Changing a minibinder against RuvA

The target is RuvA, a Holliday junction branch migration complex subunit from the Patescibacteria group: MIAYLKGTIIIKKEKFIVLDVKGIGYKVFLSKKALSNLPAIGDDLKIFCFLNVRENAMELYGFLDEKELEFFEILDSIRGIGPKAALEISSLGPLDNLKERILKQDENIFAGIPGIGKKKAMAIILELSGKLRDISKEKKISSTDEAEEGLINLGFPRQKAKLALSKVSKNIKETEQKIKESLKILGK

The starting design is a 92-residue minibinder: SEEELRRELLRELGDLNAELSRYVGELKRRGVRPEDERVVVRFFSRFYRLFRRIMEEDYLFNRRDRRFVKANLNNIAQNYVYLYEEIDKAKQ

Folding the sequences together gives this model.
């Protein structure tokens, strides 16, 4: 299994690149979004990889972001999604970014992705809704973890956010109140 | 529609940031009053609800929008920190 590659971009094509890694050229399929965001030919690139094994083919899929690879793996587990469609869908962002639209059953999430009509889009949404529920059951996200991410999104360094939260009263349970109290501490 | 929601969220964020900034300016001029603590608590509740919606609807935003969101959230957070510090001083 190839988890990532770091090399020089030698060739750019419509659906793939060739990455030179110490004299070995790897053909890596990328989403349209990833291809449009690459550095120039001759530049270095680190790319996360998924080896797709089929009956008579092995294809290497690349992702600029590890979280997009994680999303691709979920999509690849869903019956009826081809790997090229999963590659394009994964580029819409991490599953967390699509969570609200998936829960709303917004069939337009996948608009413009070839081979995905409204019926197929709804089937994918239902499967992803189930995956989101299963993930939530397996990983209880504490209100402290939510508050830490909230403070980071407000512009505070992680270490400052952690320190402030460590000083918040243990009696405070709600994420909103944890953030509020942390901001008071950060103001001292 | 998604475009309408996107525009509404960005507008609400900008409006809240501007409103908070005006309030801070007023407080700096007139000083802290007893009722300011309650007003600041209500600001935080409005801010937190909007903040949650913006984080949940992150998929709506392009790169330029995300820069706008980050700048406005940071400014609101800094102003809120300032207000809490001033109210705390006034209680001493």
């Amino acid at each position: 299994m190839i988890a990532y590659l770091k090399g020089t971009i030698i060739i750019k094509k419509e659906k793939f690149i060739v990455l030179d890694v110490k004299g070995i050229g790897y053909k890596v399929f990328l989403s349209k979004k990833a291809l449009s965001n690459l550095p120039a030919i001759g530049d270095d690139l680190k790319i996360f990889c998924f080896l797709n094994v089929r009956e008579n083919a092995m294809e290497l899929y690349g992702f600029l972001d590890e979280k997009e690879l994680e999303f691709f793996e979920i999509l690849d587990s869903i019956r009826g999604i081809g790997p090229k469609a999963a590659l394009e869908i994964s580029s819409l962002g991490p599953l967390d970014n699509l969570k609200e639209r998936i829960l709303k059953q917004d069939e337009n999430i996948f608009a413009g992705i070839p081979g995905i009509g409204k019926k197929k889009a709804m089937a994918i949404i239902l499967e992803l809704s189930g995956k989101l529920r299963d993930i939530s059951k397996e990983k209880k996200i504490s209100s402290t973890d939510e508050a830490e991410e909230g403070l980071i999104n407000l512009g505070f360094p992680r270490q400052k956010a952690k320190l402030a939260l460590s000083k918040v009263s243990k009696n405070i349970k709600e994420t909103e109140q944890k953030i509020k109290e942390s901001l008071k501490i950060l103001g001292k | 529609s998604e475009e309408e929601l996107r525009r509404e969220l960005l507008r609400e964020l900008g409006d809240l940031n501007a409103e908070l900034s005006r309030y801070v300016g007023e407080l700096k001029r007139r000083g802290v009053r007893p009722e300011d603590e309650r007003v600041v608590v209500r600001f935080f509740s409005r801010f937190y609800r909007l903040f949650r919606r913006i984080m949940e609807e992150d998929y709506l935003f392009n790169r330029r929008d995300r820069r706008f969101v980050k700048a406005n959230l940071n400014n609101i957070a800094q102003n809120y920190v300032y207000l809490y510090e001033e109210i705390d001083k006034a209680k001493q």

The site centres on two helical stretches of the target, G150 to L154 and T175 to G187, and the loop residue F156. It offers hydrophobic side chains (L154, F156, I179, L183) alongside polar N153 and charged E176, K180 and K184. The binder faces it with helices 2 and 3.

All structures and outcomes here come from comparing computer predictions of the interface, not from measurement. Each trial modifies the current lead, the best design so far, and every change is to the binder.

Q: Is binding predicted to be worse after F47->V/D58->T/Y59->Q?

A: Yes, far worse, so the start remains the current lead. In it, these helix 2 residues all meet the target: F47 rests on L154, D58 hydrogen-bonds to N97, and Y59 lies against R101. The variant cannot be placed reliably, and no single change can be blamed.

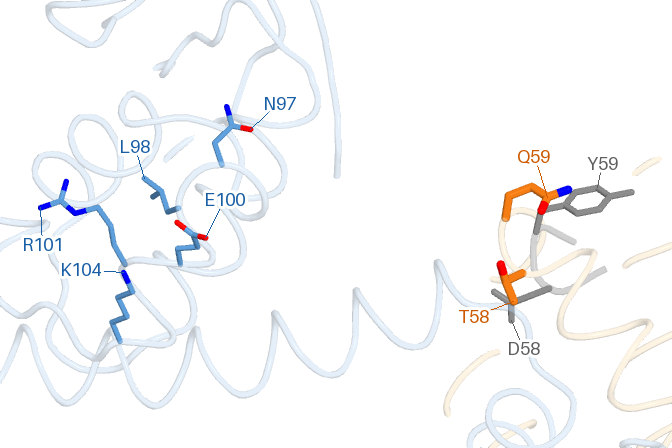
Y59->Q and D58->T near target N97 and R101, with old side chains gray, new ones orange and target residues blue. The close-ups each come from a single predicted structure, whose polar contacts are dashed; only those that persist from model to model count as bonds in the text.

Q: What is the likely effect of Y84->W?

A: A predicted gain, which is kept. Either ring on helix 3 lies against target K184, while binder V81 picks up target F156 and L186. The larger ring may help seat this end of the helix.

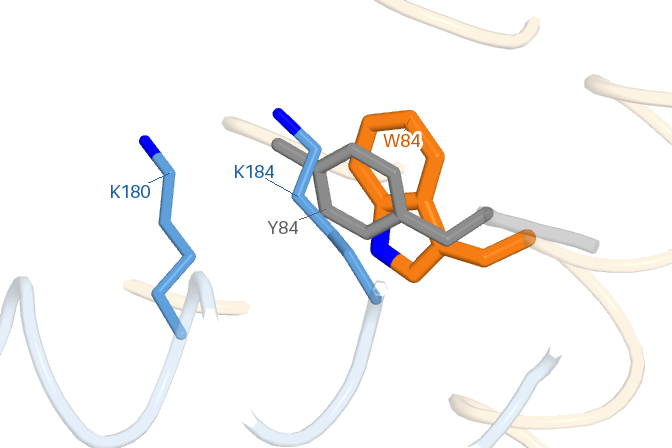
Y84->W beside target K180 and K184.

Q: Does V41->D help or hurt?

A: It helps in the prediction and carries forward. On helix 2, valine only grazes target K180, whereas aspartate forms a salt bridge with it. The charge pairing apparently outweighs lost contacts with target L186 and G187.

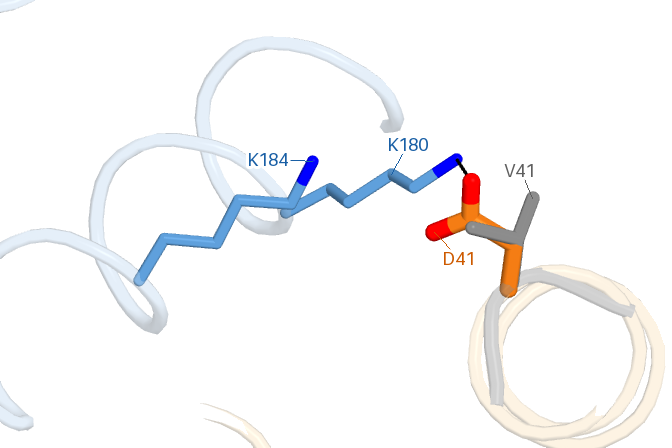
V41->D beside target K180 and K184, with the old binder laid onto the new pose.

Q: Is F44->T/A77->V a gain, a loss or neutral?

A: A large predicted loss, so neither is kept. F44 on helix 2 spans target E176, I179, K180 and L183, and A77 on helix 3 fits against target L154 and F156. No dependable arrangement emerges for the variant. Threonine may cover too little, valine may crowd its neighbours, or both.

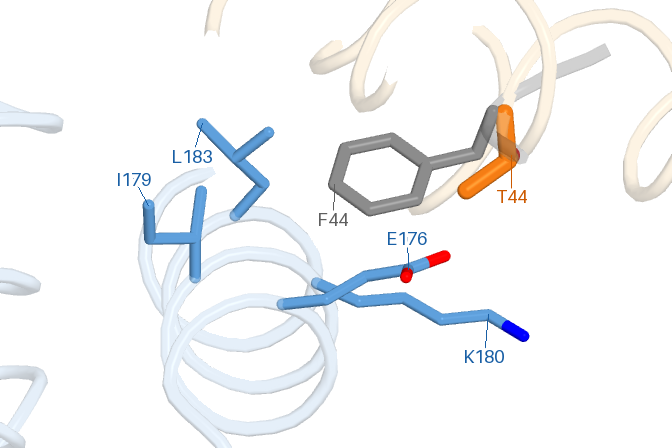
F44->T among target E176, I179, K180 and L183, with the variant laid onto the earlier pose.

Q: Where does Y48->H stand relative to the current lead?

A: Far behind in predicted binding, and it is dropped. Both rings on helix 2 touch target E176, so the contacts do not explain the fall.

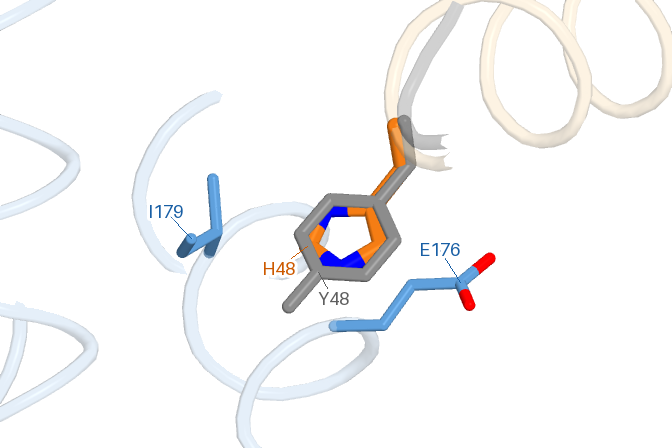
Y48->H beside target E176 and I179, with the old binder laid onto the new pose.

Q: How would you describe the impact of F51->Y/W84->Y?

A: Positive, as modelled, and both are kept. F51 on helix 2 lies against target G150, N153 and L154; tyrosine concentrates on N153, adding a hydrogen bond. Position 84, tyrosine again, reaches target K180 as well as K184. Elsewhere, binder E37 gains a salt bridge to target K184 and binder S45 a hydrogen bond to target E176, while binder M55 and Y80 lose packing. Neither change can claim the credit alone.

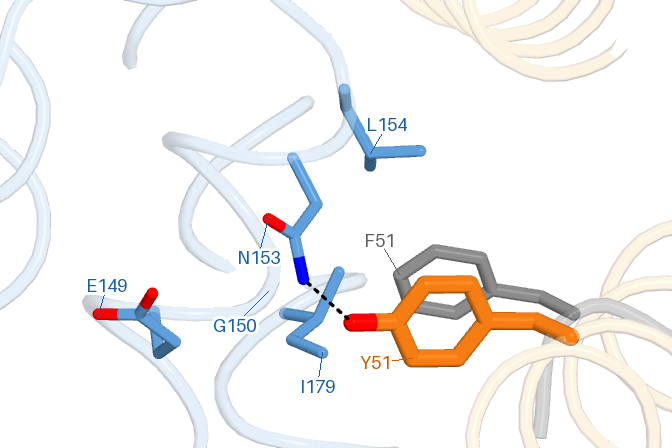
F51->Y near target G150, N153 and L154.

Q: Should we expect worse binding after L73->Y/Y80->R?

A: Yes, the prediction is far worse, and the current lead stands. On helix 3, L73 nestles against target L154 and Y80 skims target L183. The variant's placement is uncertain, so a crowding ring and an ill-suited positive charge are only possible causes.

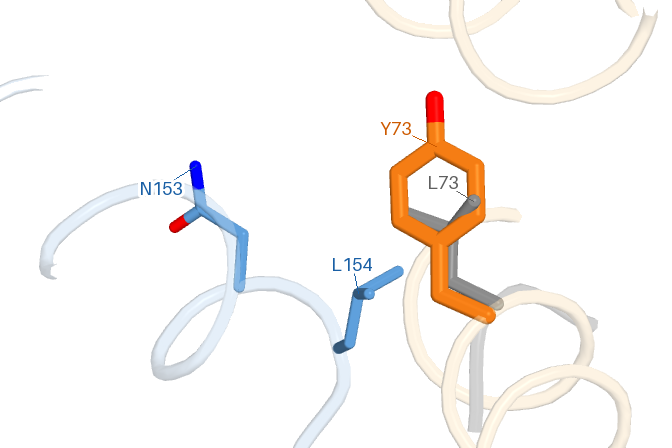
L73->Y near target N153 and L154, with the variant laid onto the earlier pose.

Q: What is F47->Y likely to do?

A: Cause a large loss in predicted binding, so phenylalanine stays. The ring still meets target L154, and binder Y48 and Y51 even gain contacts, which leaves the loss unexplained. Perhaps the added hydroxyl is costly in hydrophobic surroundings.

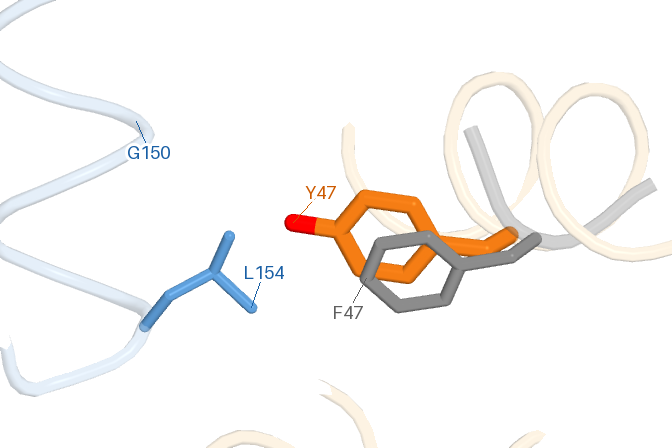
F47->Y beside target G150 and L154.

Q: Does F44->I/Q78->V help or hurt?

A: It hurts the prediction badly and is discarded. It removes the F44 ring from target E176, I179, K180 and L183, and replaces Q78 on helix 3, which just brushes target F156. No trustworthy complex results. Hydrophobicity alone may be insufficient at 44, though this pair cannot establish that.

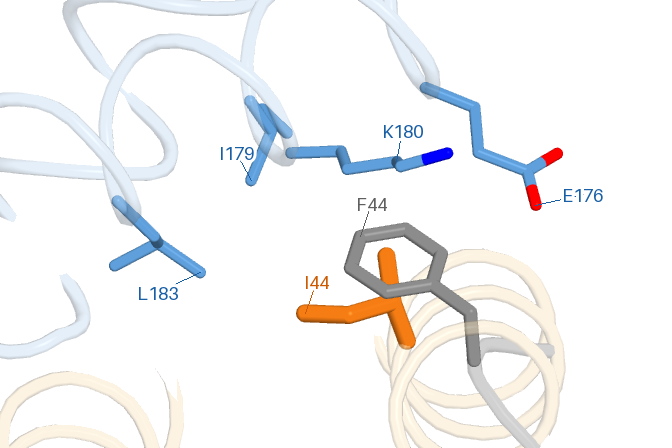
F44->I among target E176, I179, K180 and L183.

Q: Which label fits E57->G/E85->A: gain, loss or neutral?

A: Gain, as computed, and both join the current lead. Position 57 on helix 2 has no lasting target contact either way, and 85 on helix 3 still touches target G187. Two negative charges go, but the contacts offer no explanation.

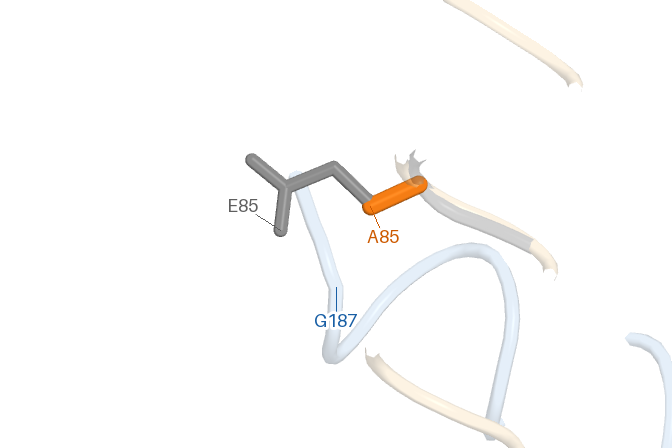
E85->A beside target G187, with the old binder laid onto the new pose.

Q: Where does F47->L place against the current lead?

A: Behind it in the prediction, so it is not kept. Leucine is hydrophobic but fails to hold the contact with target L154. Taken with valine and tyrosine, this suggests that 47 needs both reach and a wholly nonpolar ring.

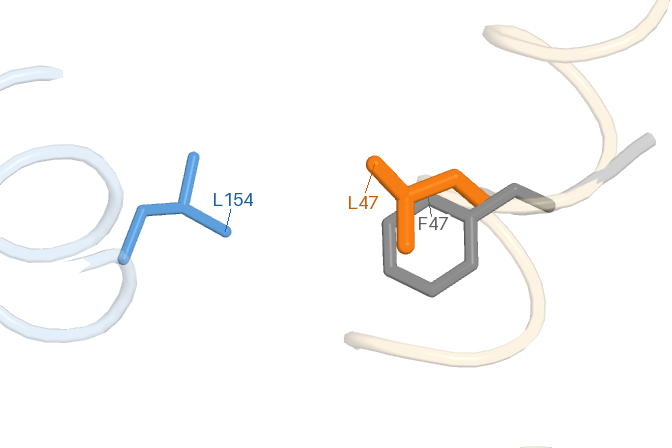
F47->L beside target L154.

Q: What impact would you expect from E2->D/E8->Q/Q78->M?

A: Negligible, by the prediction, and none is kept. Positions 2 and 8 on helix 1 have no stable target contact before or after. M78 settles against target F156 and binder V81 gains target L183, but binder A85 leaves target G187, possibly an even trade.

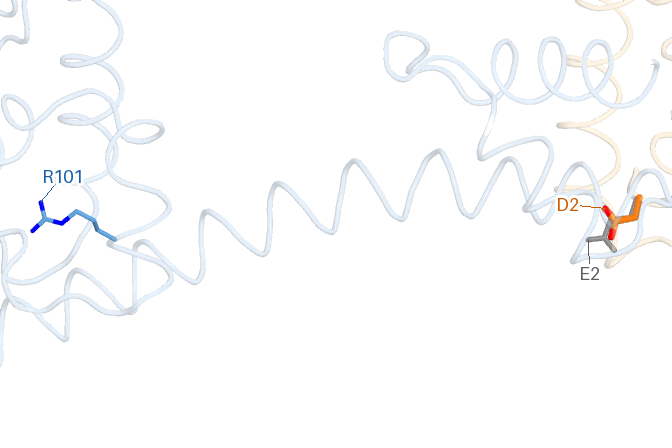
E2->D with target R101.

Q: Is modelled binding worse after E56->R?

A: No, it is about the same, and the current lead stays. E56 on helix 2 sits near the like charge of target E100. Arginine removes that pairing without finding a steady partner, suggesting that the repulsion costs little.

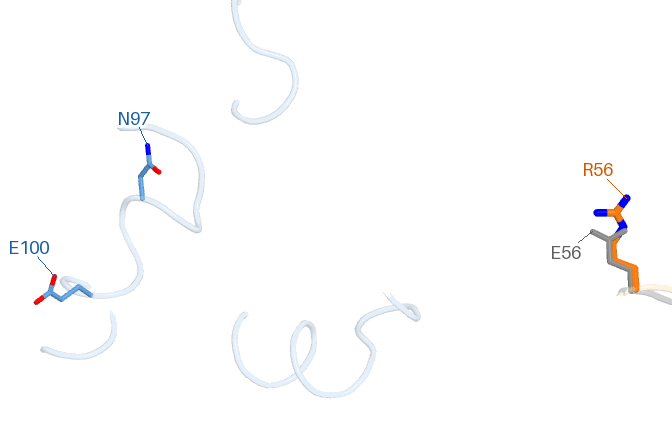
E56->R with target N97 and E100.

Q: What is the likely effect of Y51->T?

A: A large predicted loss, so tyrosine remains. Threonine gives up both the packing and the hydrogen bond with target N153 and scarcely reaches target L154. Since phenylalanine also serves here, the missing ring probably matters.

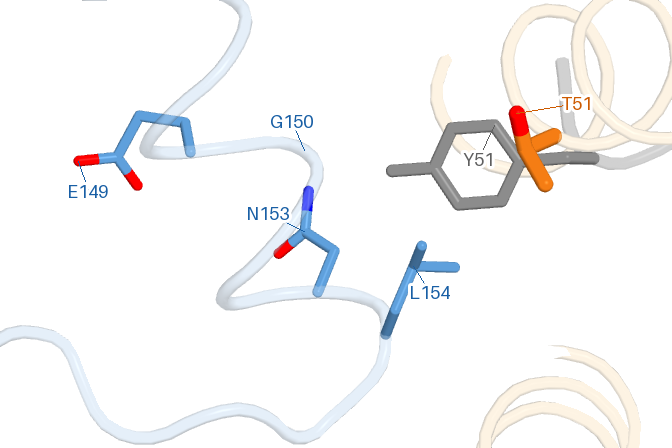
Y51->T near target G150, N153 and L154.

Q: Does R63->Q help or hurt?

A: Neither, as modelled, and it is left out. R63 on helix 3 has only glancing contact with target N37 and L38, which glutamine loses at no apparent cost. Binder V81 gains target L183 as binder A85 loses target G187.

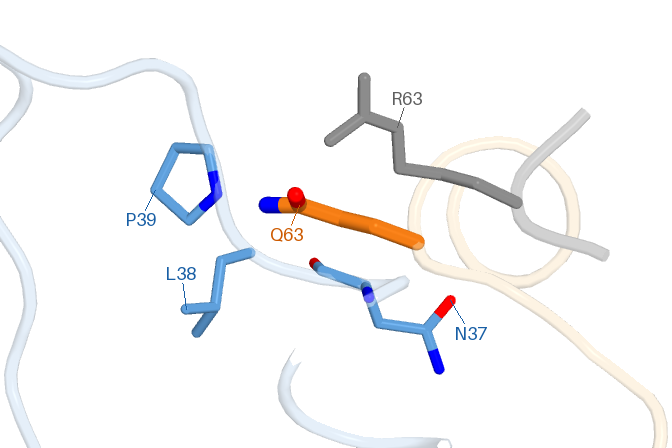
R63->Q with target N37, L38 and P39.

Q: Would you call E8->R/E56->S/Y80->H a gain, a loss or neutral?

A: A predicted gain, and all three are kept. Position 8 still has no steady partner, S56 removes the like charge near target E100, and H80 skims target L183 as tyrosine does. Binder Q78 and V81 gain packing on target F156 and L183 respectively, while binder S45 loses its hydrogen bond. Helix 3 may sit better, but the changes cannot be separated.

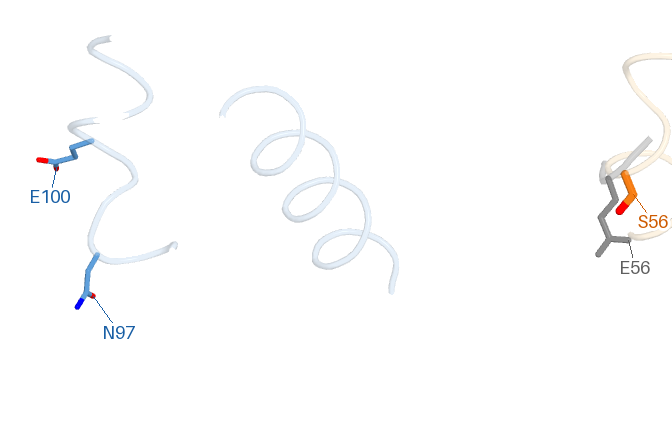
E56->S with target N97 and E100.

This design is the overall best, with a confidently modelled interface and predicted binding far better than the start: SEEELRRRLLRELGDLNAELSRYVGELKRRGVRPEDERVVDRFFSRFYRLYRRIMSGDYLFNRRDRRFVKANLNNIAQNHVYLYAEIDKAKQ

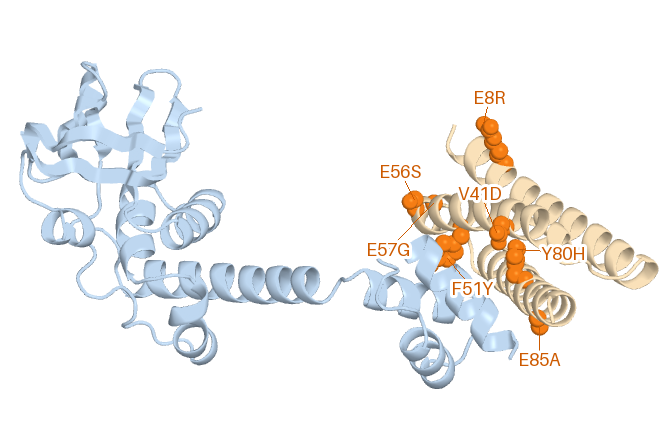
The final complex, with the target pale blue, the binder pale orange and side chains that differ from the start as orange spheres.

What does this target want from a binder? The predictions favor a hydrophobic core built from helices 2 and 3. Binder F47, L73 and A77 surround target L154, whose backbone hydrogen-bonds to binder N74. Binder F44 and Y48 cover target E176 and I179, and binder V81 meets target F156, L183 and L186. Around that core they favor aromatic rings at 51 and 84, facing target N153 and K184, and acidic side chains at 41 and 37, paired with target K180 and K184.

They disfavor leucine or tyrosine at 47, histidine at 48 and threonine at 51, each tried alone. Shrinking F44 or enlarging L73 or A77 also looks risky, though that evidence comes only from combined changes.